Designing a minibinder against a Paenibacillus nucleotidyltransferase domain-containing protein

This site asks a binder to deal with charge and grease side by side. The target, a nucleotidyltransferase domain-containing protein from Paenibacillus, presents a mostly helical surface where arginines and glutamates lie among methionine, cysteine and aromatic side chains.

Target sequence: MKPERTLRRITEMIVHCCSPDEVLLFGSYAKCQDNSDSDLDILVIGNFRSSPSLRGNEIKQWLRRYPITVDLHLMTREEIEAELRQPYGFVRSILSSSVVLYRKK

Starting minibinder, 66 residues: SREEALEALREAVEAGDRDAFREALKGLDKEDGFDIVMEILEDDDVSDEEYSLFLSAFYSVFPDDN

All structures and binding outcomes here are computed rather than measured. The binder starts with helix 3 against the target's Met13, Trp62 and Arg65, the following loop beside Arg5, Arg9 and Tyr66, and helix 4 along the stretch from Arg8 to Cys17. Each mutant is made from the baseline, meaning the best binder so far, and compared with it.

After glutamate 3 to arginine and tyrosine 51 to phenylalanine, predicted affinity stands above that of the starting design. Position 3, in helix 1, has no lasting target contact in either form. In helix 4, position 51 gives up a hydrogen bond to the target's Arg9 backbone, stays against Arg9 and Glu12, and reaches Met13. The less polar ring is the likelier cause, though it is not tested alone. Both mutations enter the baseline.

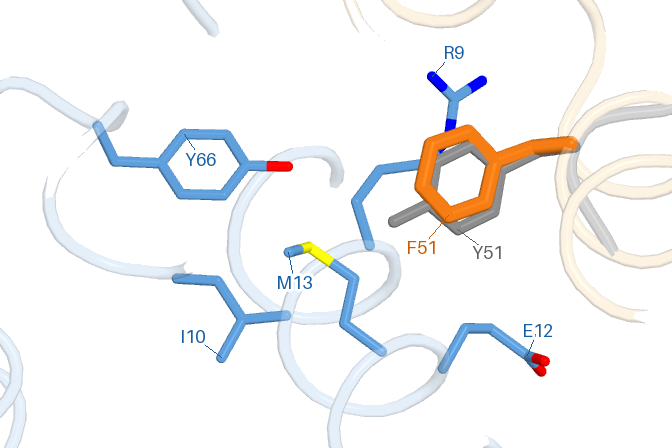
Tyrosine 51 to phenylalanine, with the old side chain gray, the new one orange, and target residues including Arg9, Glu12 and Met13 blue. Dashes in these pictures mark polar contacts in a single prediction; the text goes by what most predictions agree on, which may be fewer bonds.

The mutant with glutamate 39 to phenylalanine and leucine 41 to valine, both in helix 3, is predicted to engage less strongly than the baseline. Phe39 finds no steady partner, while Val41 keeps the backbone hydrogen bond to target Arg9 and adds packing against Thr6 and Arg9. However, the binder shifts, and its Glu42 loses target Tyr66, which may outweigh that packing.

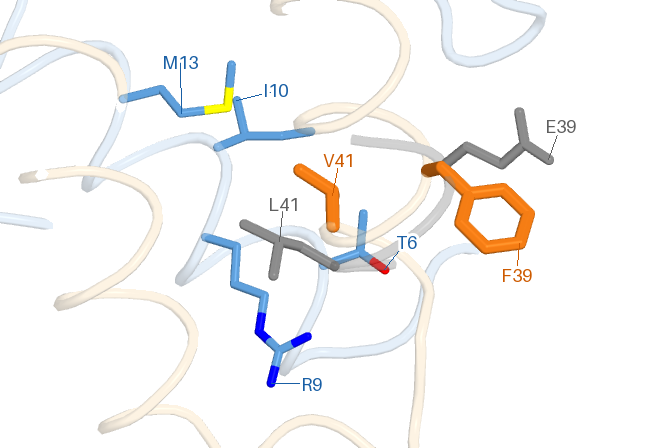
Leucine 41 to valine and glutamate 39 to phenylalanine near target Thr6 and Arg9, with the old binder laid onto the new pose.

Glutamate 39 to aspartate with aspartate 44 to serine gives a predicted affinity loss. Asp39 forms a salt bridge with target Arg65, and loop position 44 only grazes target Arg5 either way. The binder loses backbone hydrogen bonds from Leu41 to target Arg9 and from Asp43 to target Arg5, which may be worth more than the new bridge.

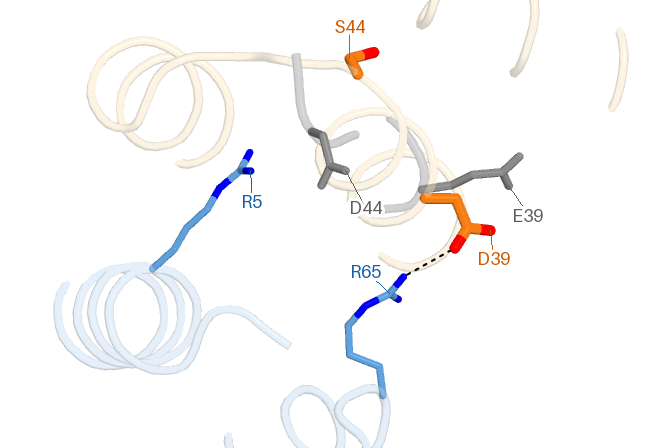
Glutamate 39 to aspartate and aspartate 44 to serine, with target Arg5 and Arg65.

After phenylalanine 34 to lysine, leucine 55 to threonine and serine 56 to tyrosine, modelled affinity falls far below the baseline. No reliable pose emerges. In the baseline, Phe34 covers target Met13 and Trp62, Leu55 covers Glu12, Met13 and His16, and Ser56 skims His16. Replacing that hydrophobic cover with polar groups is a plausible cost.

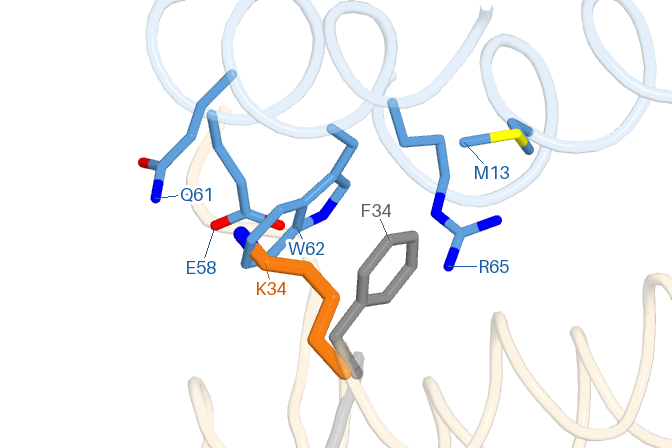
Phenylalanine 34 to lysine, laid onto the earlier pose beside target Met13 and Trp62.

The mutant carrying leucine 41 to lysine and aspartate 44 to glutamate is expected to bind far less strongly, and its placement is uncertain. Baseline Leu41 bonds through its backbone to target Arg9, and Asp44 lies at the edge of target Arg5. A lysine so near these arginines may be repelled.

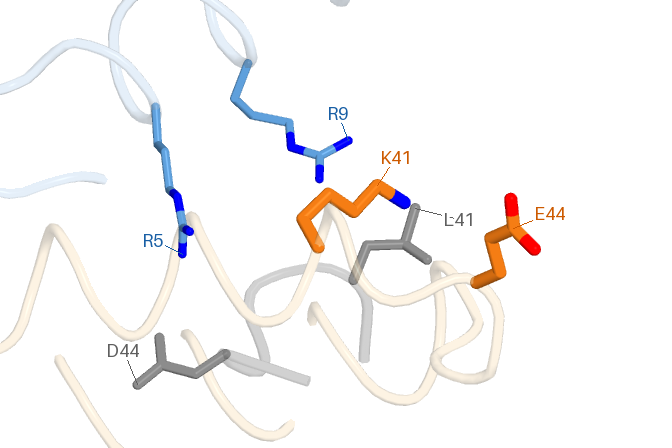
Leucine 41 to lysine and aspartate 44 to glutamate, with target Arg5 and Arg9.

Aspartate 43 to glutamate with phenylalanine 51 to arginine brings a large predicted loss, again without a trustworthy pose. Baseline Asp43 offers its backbone to target Arg5, and Phe51 rests on target Arg9, Glu12 and Met13. Exchanging that ring for a positive charge beside Arg9 seems the harsher change.

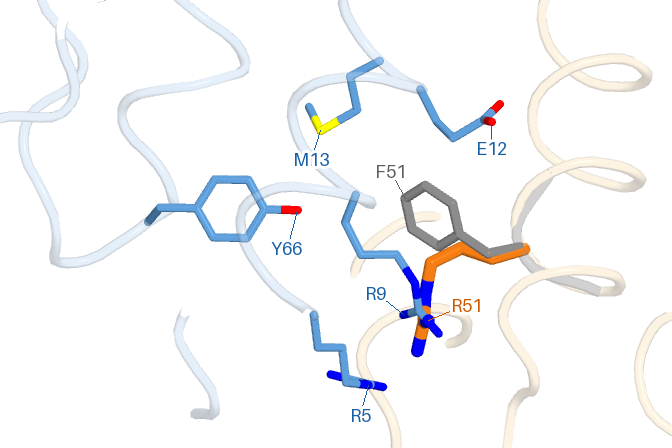
Phenylalanine 51 to arginine, laid onto the earlier pose beside target Arg9, Glu12 and Met13.

With valine 46 to methionine and leucine 55 to methionine, computed affinity stands far below the baseline. The loop backbone at 46 now bonds to target Arg5 as well as Arg9. Met55 keeps target Met13 and His16 but leaves Glu12, and binder Tyr59 loses its hydrogen bond to target Trp62. These modest changes do not explain so large a drop.

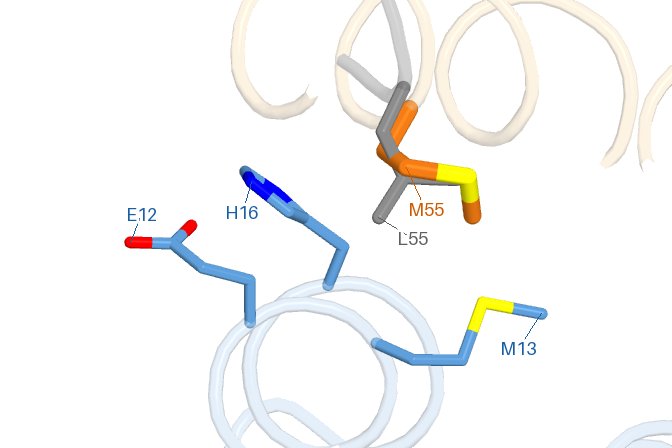
Leucine 55 to methionine, with target Glu12, Met13 and His16.

The mutant combining lysine 30 to leucine and serine 52 to lysine is predicted to engage far more weakly. Leu30 stays against target Trp62 but cannot keep the salt bridge to Glu58. Lys52 replaces a hydrogen bond to target Glu12 with a salt bridge, while binder Phe51 loses target Met13 and Tyr59 loses Cys17 and Trp62. The longer side chain may disturb the seating of helix 4.

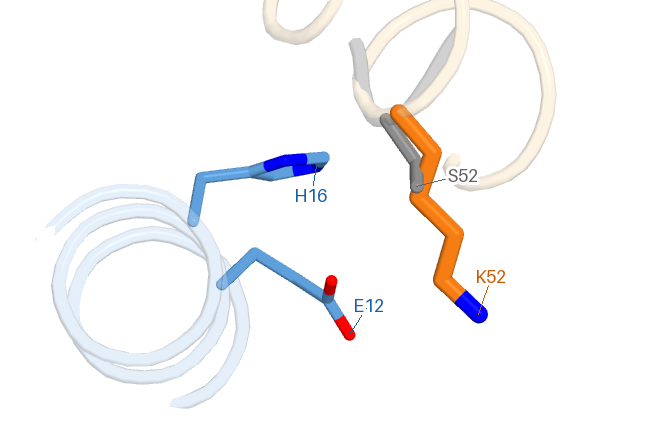
Serine 52 to lysine, with target Glu12 and His16.

Lysine 30 to glutamate with glutamate 42 to lysine produces a large loss in predicted affinity. Position 30 lets go of target Glu58 and Trp62, and position 42 of target Tyr66. Both reversals could create repulsion, one facing a glutamate and the other near the target's arginines.

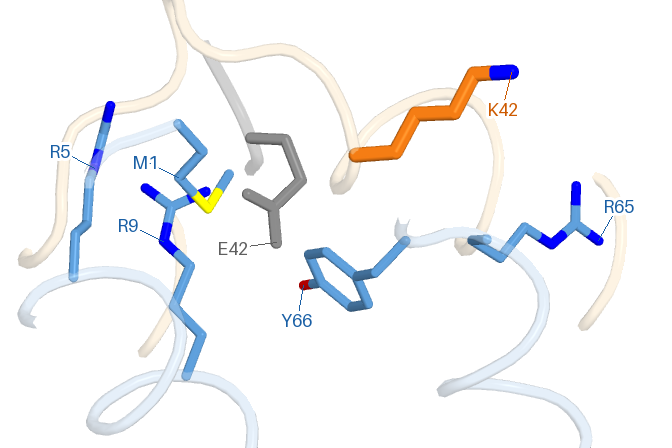
Glutamate 42 to lysine, with target Arg9, Arg65 and Tyr66.

After glutamate 42 to phenylalanine, serine 56 to alanine and tyrosine 59 to phenylalanine, predicted affinity rises above the baseline. Where Glu42 met only target Tyr66, Phe42 nestles among Arg9, Ile10, Met13, Trp62 and Tyr66. Position 56 still just brushes target His16, and Phe59 stays on His16 and Cys17 without the hydroxyl's bonds to Glu58 and Trp62. Burying a ring in a largely nonpolar patch probably helps, though the contributions are not separated. All three mutations carry forward.

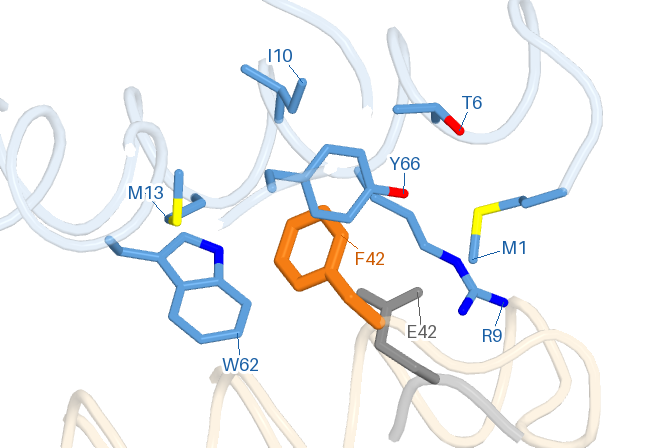
Glutamate 42 to phenylalanine, with target Arg9, Ile10, Met13, Trp62 and Tyr66.

The mutant with lysine 30 to alanine, leucine 41 to glutamine and aspartate 43 to glutamate is modelled as binding far less strongly than this baseline. Position 30 makes little contact before or after. Gln41 gains a hydrogen bond to target Tyr66, but Glu43 loses the backbone bond to Arg9. The binder moves and its Met38 leaves target Met13 and Trp62, suggesting that the new polar contacts come at the expense of useful packing.

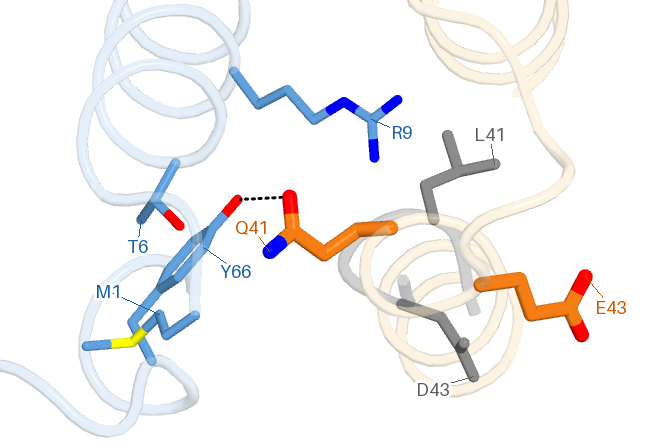
Leucine 41 to glutamine and aspartate 43 to glutamate, with target Arg9 and Tyr66.

Lysine 30 to arginine, aspartate 35 to glutamine and phenylalanine 42 to glutamate together give a predicted loss. Arg30 gains a salt bridge to target Glu58, while Gln35 gives up one to Arg65. Glu42 pairs with target Arg9 and bonds to Tyr66 but no longer covers Ile10, Met13 or Trp62, which supports the case for a ring here.

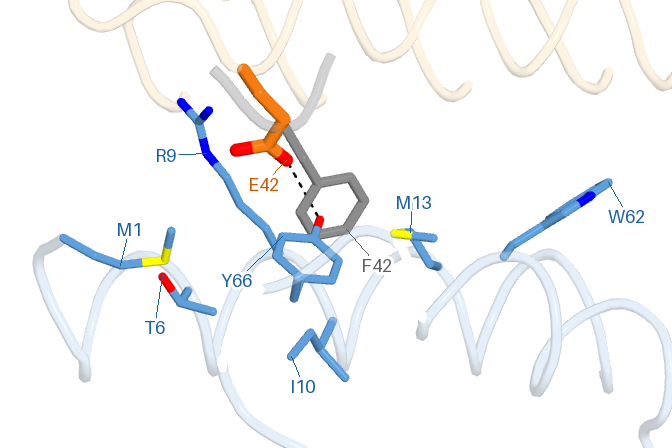
Phenylalanine 42 to glutamate, with target Arg9, Ile10, Met13, Trp62 and Tyr66.

Following phenylalanine 34 to valine and leucine 41 to isoleucine, expected affinity stands below the baseline. The smaller Val34 keeps target Trp62 but loses Met13 and Cys17. Ile41 trades its backbone bond for packing against target Thr6, Arg9, Ile10 and Met13, while binder Phe42 loses Arg9, Ile10 and Met13. The neighbours appear to compete for one surface.

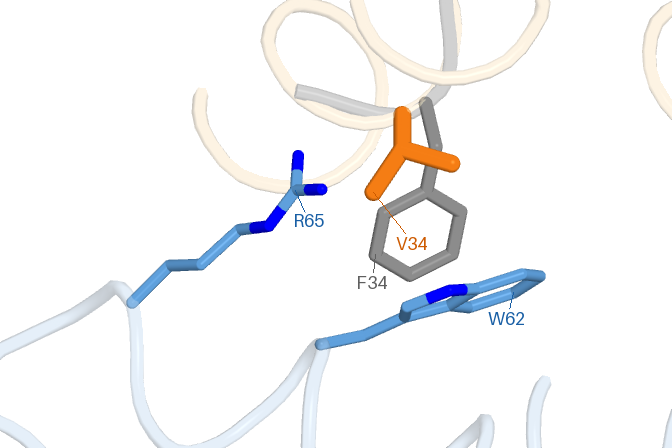
Phenylalanine 34 to valine near target Trp62 and Arg65, with the old binder laid onto the new pose.

The mutant with aspartate 48 to glutamate and phenylalanine 51 to alanine is predicted to engage far less strongly, and cannot be placed with confidence. Baseline Asp48 pairs with target Arg5, Arg8 and Arg9, and Phe51 lies on Arg9 and Glu12. Glutamate preserves the charge, so the missing ring is the stronger suspect, although added length at 48 could also matter.

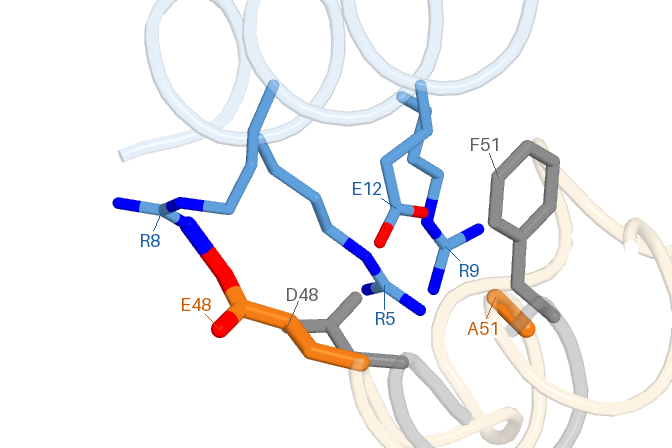
Aspartate 48 to glutamate and phenylalanine 51 to alanine, with target Arg5, Arg8, Arg9 and Glu12.

Phenylalanine 51 to isoleucine with aspartate 64 to glutamine yields a computed affinity loss. Ile51 holds target Arg9 but not Glu12, while position 64, in the binder's tail, goes from glancing contact to packing against target Cys17. Binder Phe34, Met38 and Phe42 each lose some packing, so a branched side chain at 51 may seat the interface less well than a flat ring.

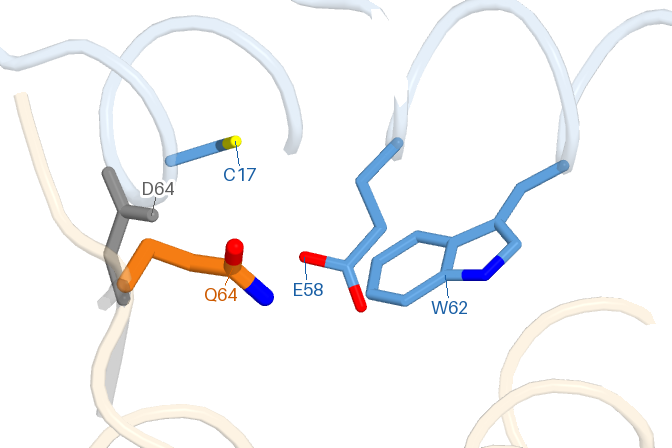
Aspartate 64 to glutamine near target Cys17, Glu58 and Trp62, with the old binder laid onto the new pose.

After lysine 30 to arginine and aspartate 64 to serine, predicted affinity stands above the baseline. Both positions previously made only marginal contact. Arg30 now forms a salt bridge with target Glu58, and the small, neutral Ser64 rests on target Cys17 and hydrogen bonds to the backbone of His16 and Cys17. Either could help, though Arg30 also appears in an earlier losing combination. Both join the baseline.

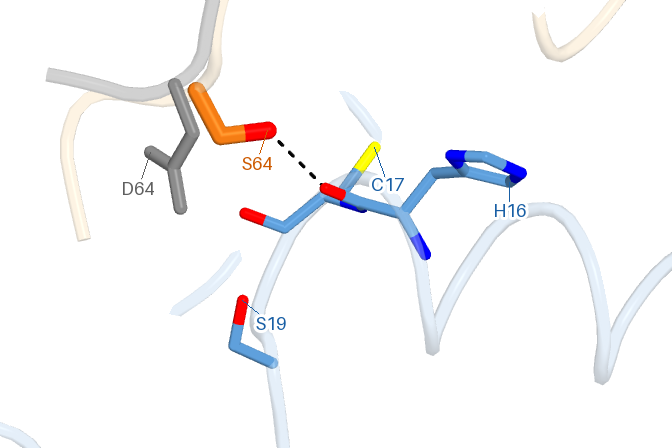
Aspartate 64 to serine, with target His16, Cys17 and Ser19.

The mutant with glutamate 39 to leucine and leucine 41 to phenylalanine is expected to bind less strongly. Position 39 loses its faint touch on target Trp62. Phe41 keeps its backbone bond and spreads over target Met1, Thr6, Arg9, Ile10, Met13 and Ile68, but binder Phe34 loses target Cys17 and Glu58, and Met38 loses Trp62. Extra packing at 41 again seems to be paid for elsewhere.

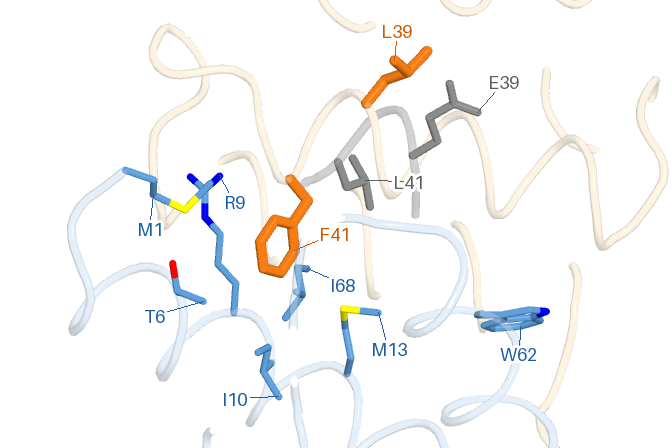
Leucine 41 to phenylalanine and glutamate 39 to leucine, with target Thr6, Arg9, Ile10, Met13 and Trp62.

Aspartate 43 to asparagine with aspartate 48 to asparagine leaves predicted affinity about level. Asn43 keeps the backbone bond to target Arg9. Asn48 replaces the salt bridges with packing against target Arg8 and a hydrogen bond to Arg9, and binder Asp44 loses its backbone bond to target Arg5. Neutral polar groups apparently suffice at 43 and 48, but the baseline is unchanged.

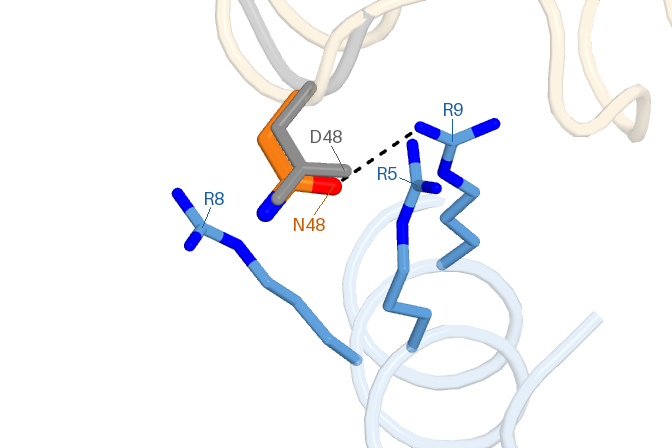
Aspartate 48 to asparagine, with target Arg5, Arg8 and Arg9.

The best design overall carries Arg3, Arg30, Phe42, Phe51, Ala56, Phe59 and Ser64. It has a confidently modelled interface and is predicted to bind far better than the start.

Final sequence: SRREALEALREAVEAGDRDAFREALKGLDREDGFDIVMEILFDDDVSDEEFSLFLAAFFSVFPSDN

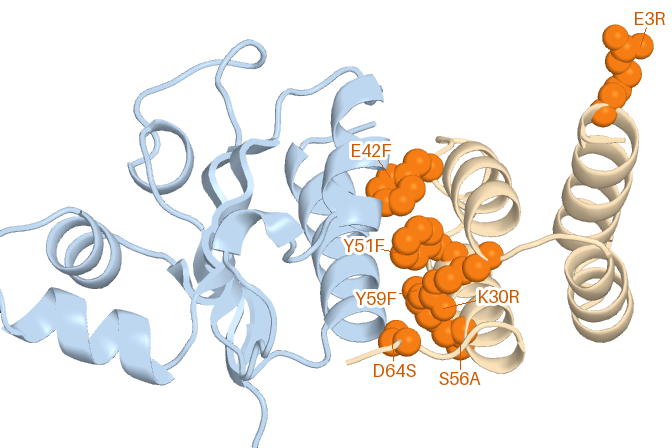
The final complex, with the target pale blue, the binder pale orange, and side chains that differ from the start as orange spheres.

The predictions favor a binder that covers the target's Met13, Trp62 and their neighbours with nonpolar side chains, here Phe34, Met38 and Phe42. Along helix 4, they favor Phe51 against target Arg9 and Glu12, Leu55 against Glu12 and His16, and Phe59 against His16 and Cys17. Polar contacts complete the interface: the backbone between binder positions 41 and 47 holds target Arg5 and Arg9, aspartate or asparagine at 48 meets the arginines, Ser52 bonds to target Glu12, Arg30 pairs with target Glu58, and Ser64 reaches the target backbone.

Because the mutations come in groups, these single-position preferences remain inferences. The predictions argue against shrinking or charging the rings at 34, 42 and 51, placing positive charge near target Arg9, and replacing Leu41, since every mutant that does so fares worse. Above all, they favor new contacts that leave the main hydrophobic packing and the loop's hold on target Arg9 in place.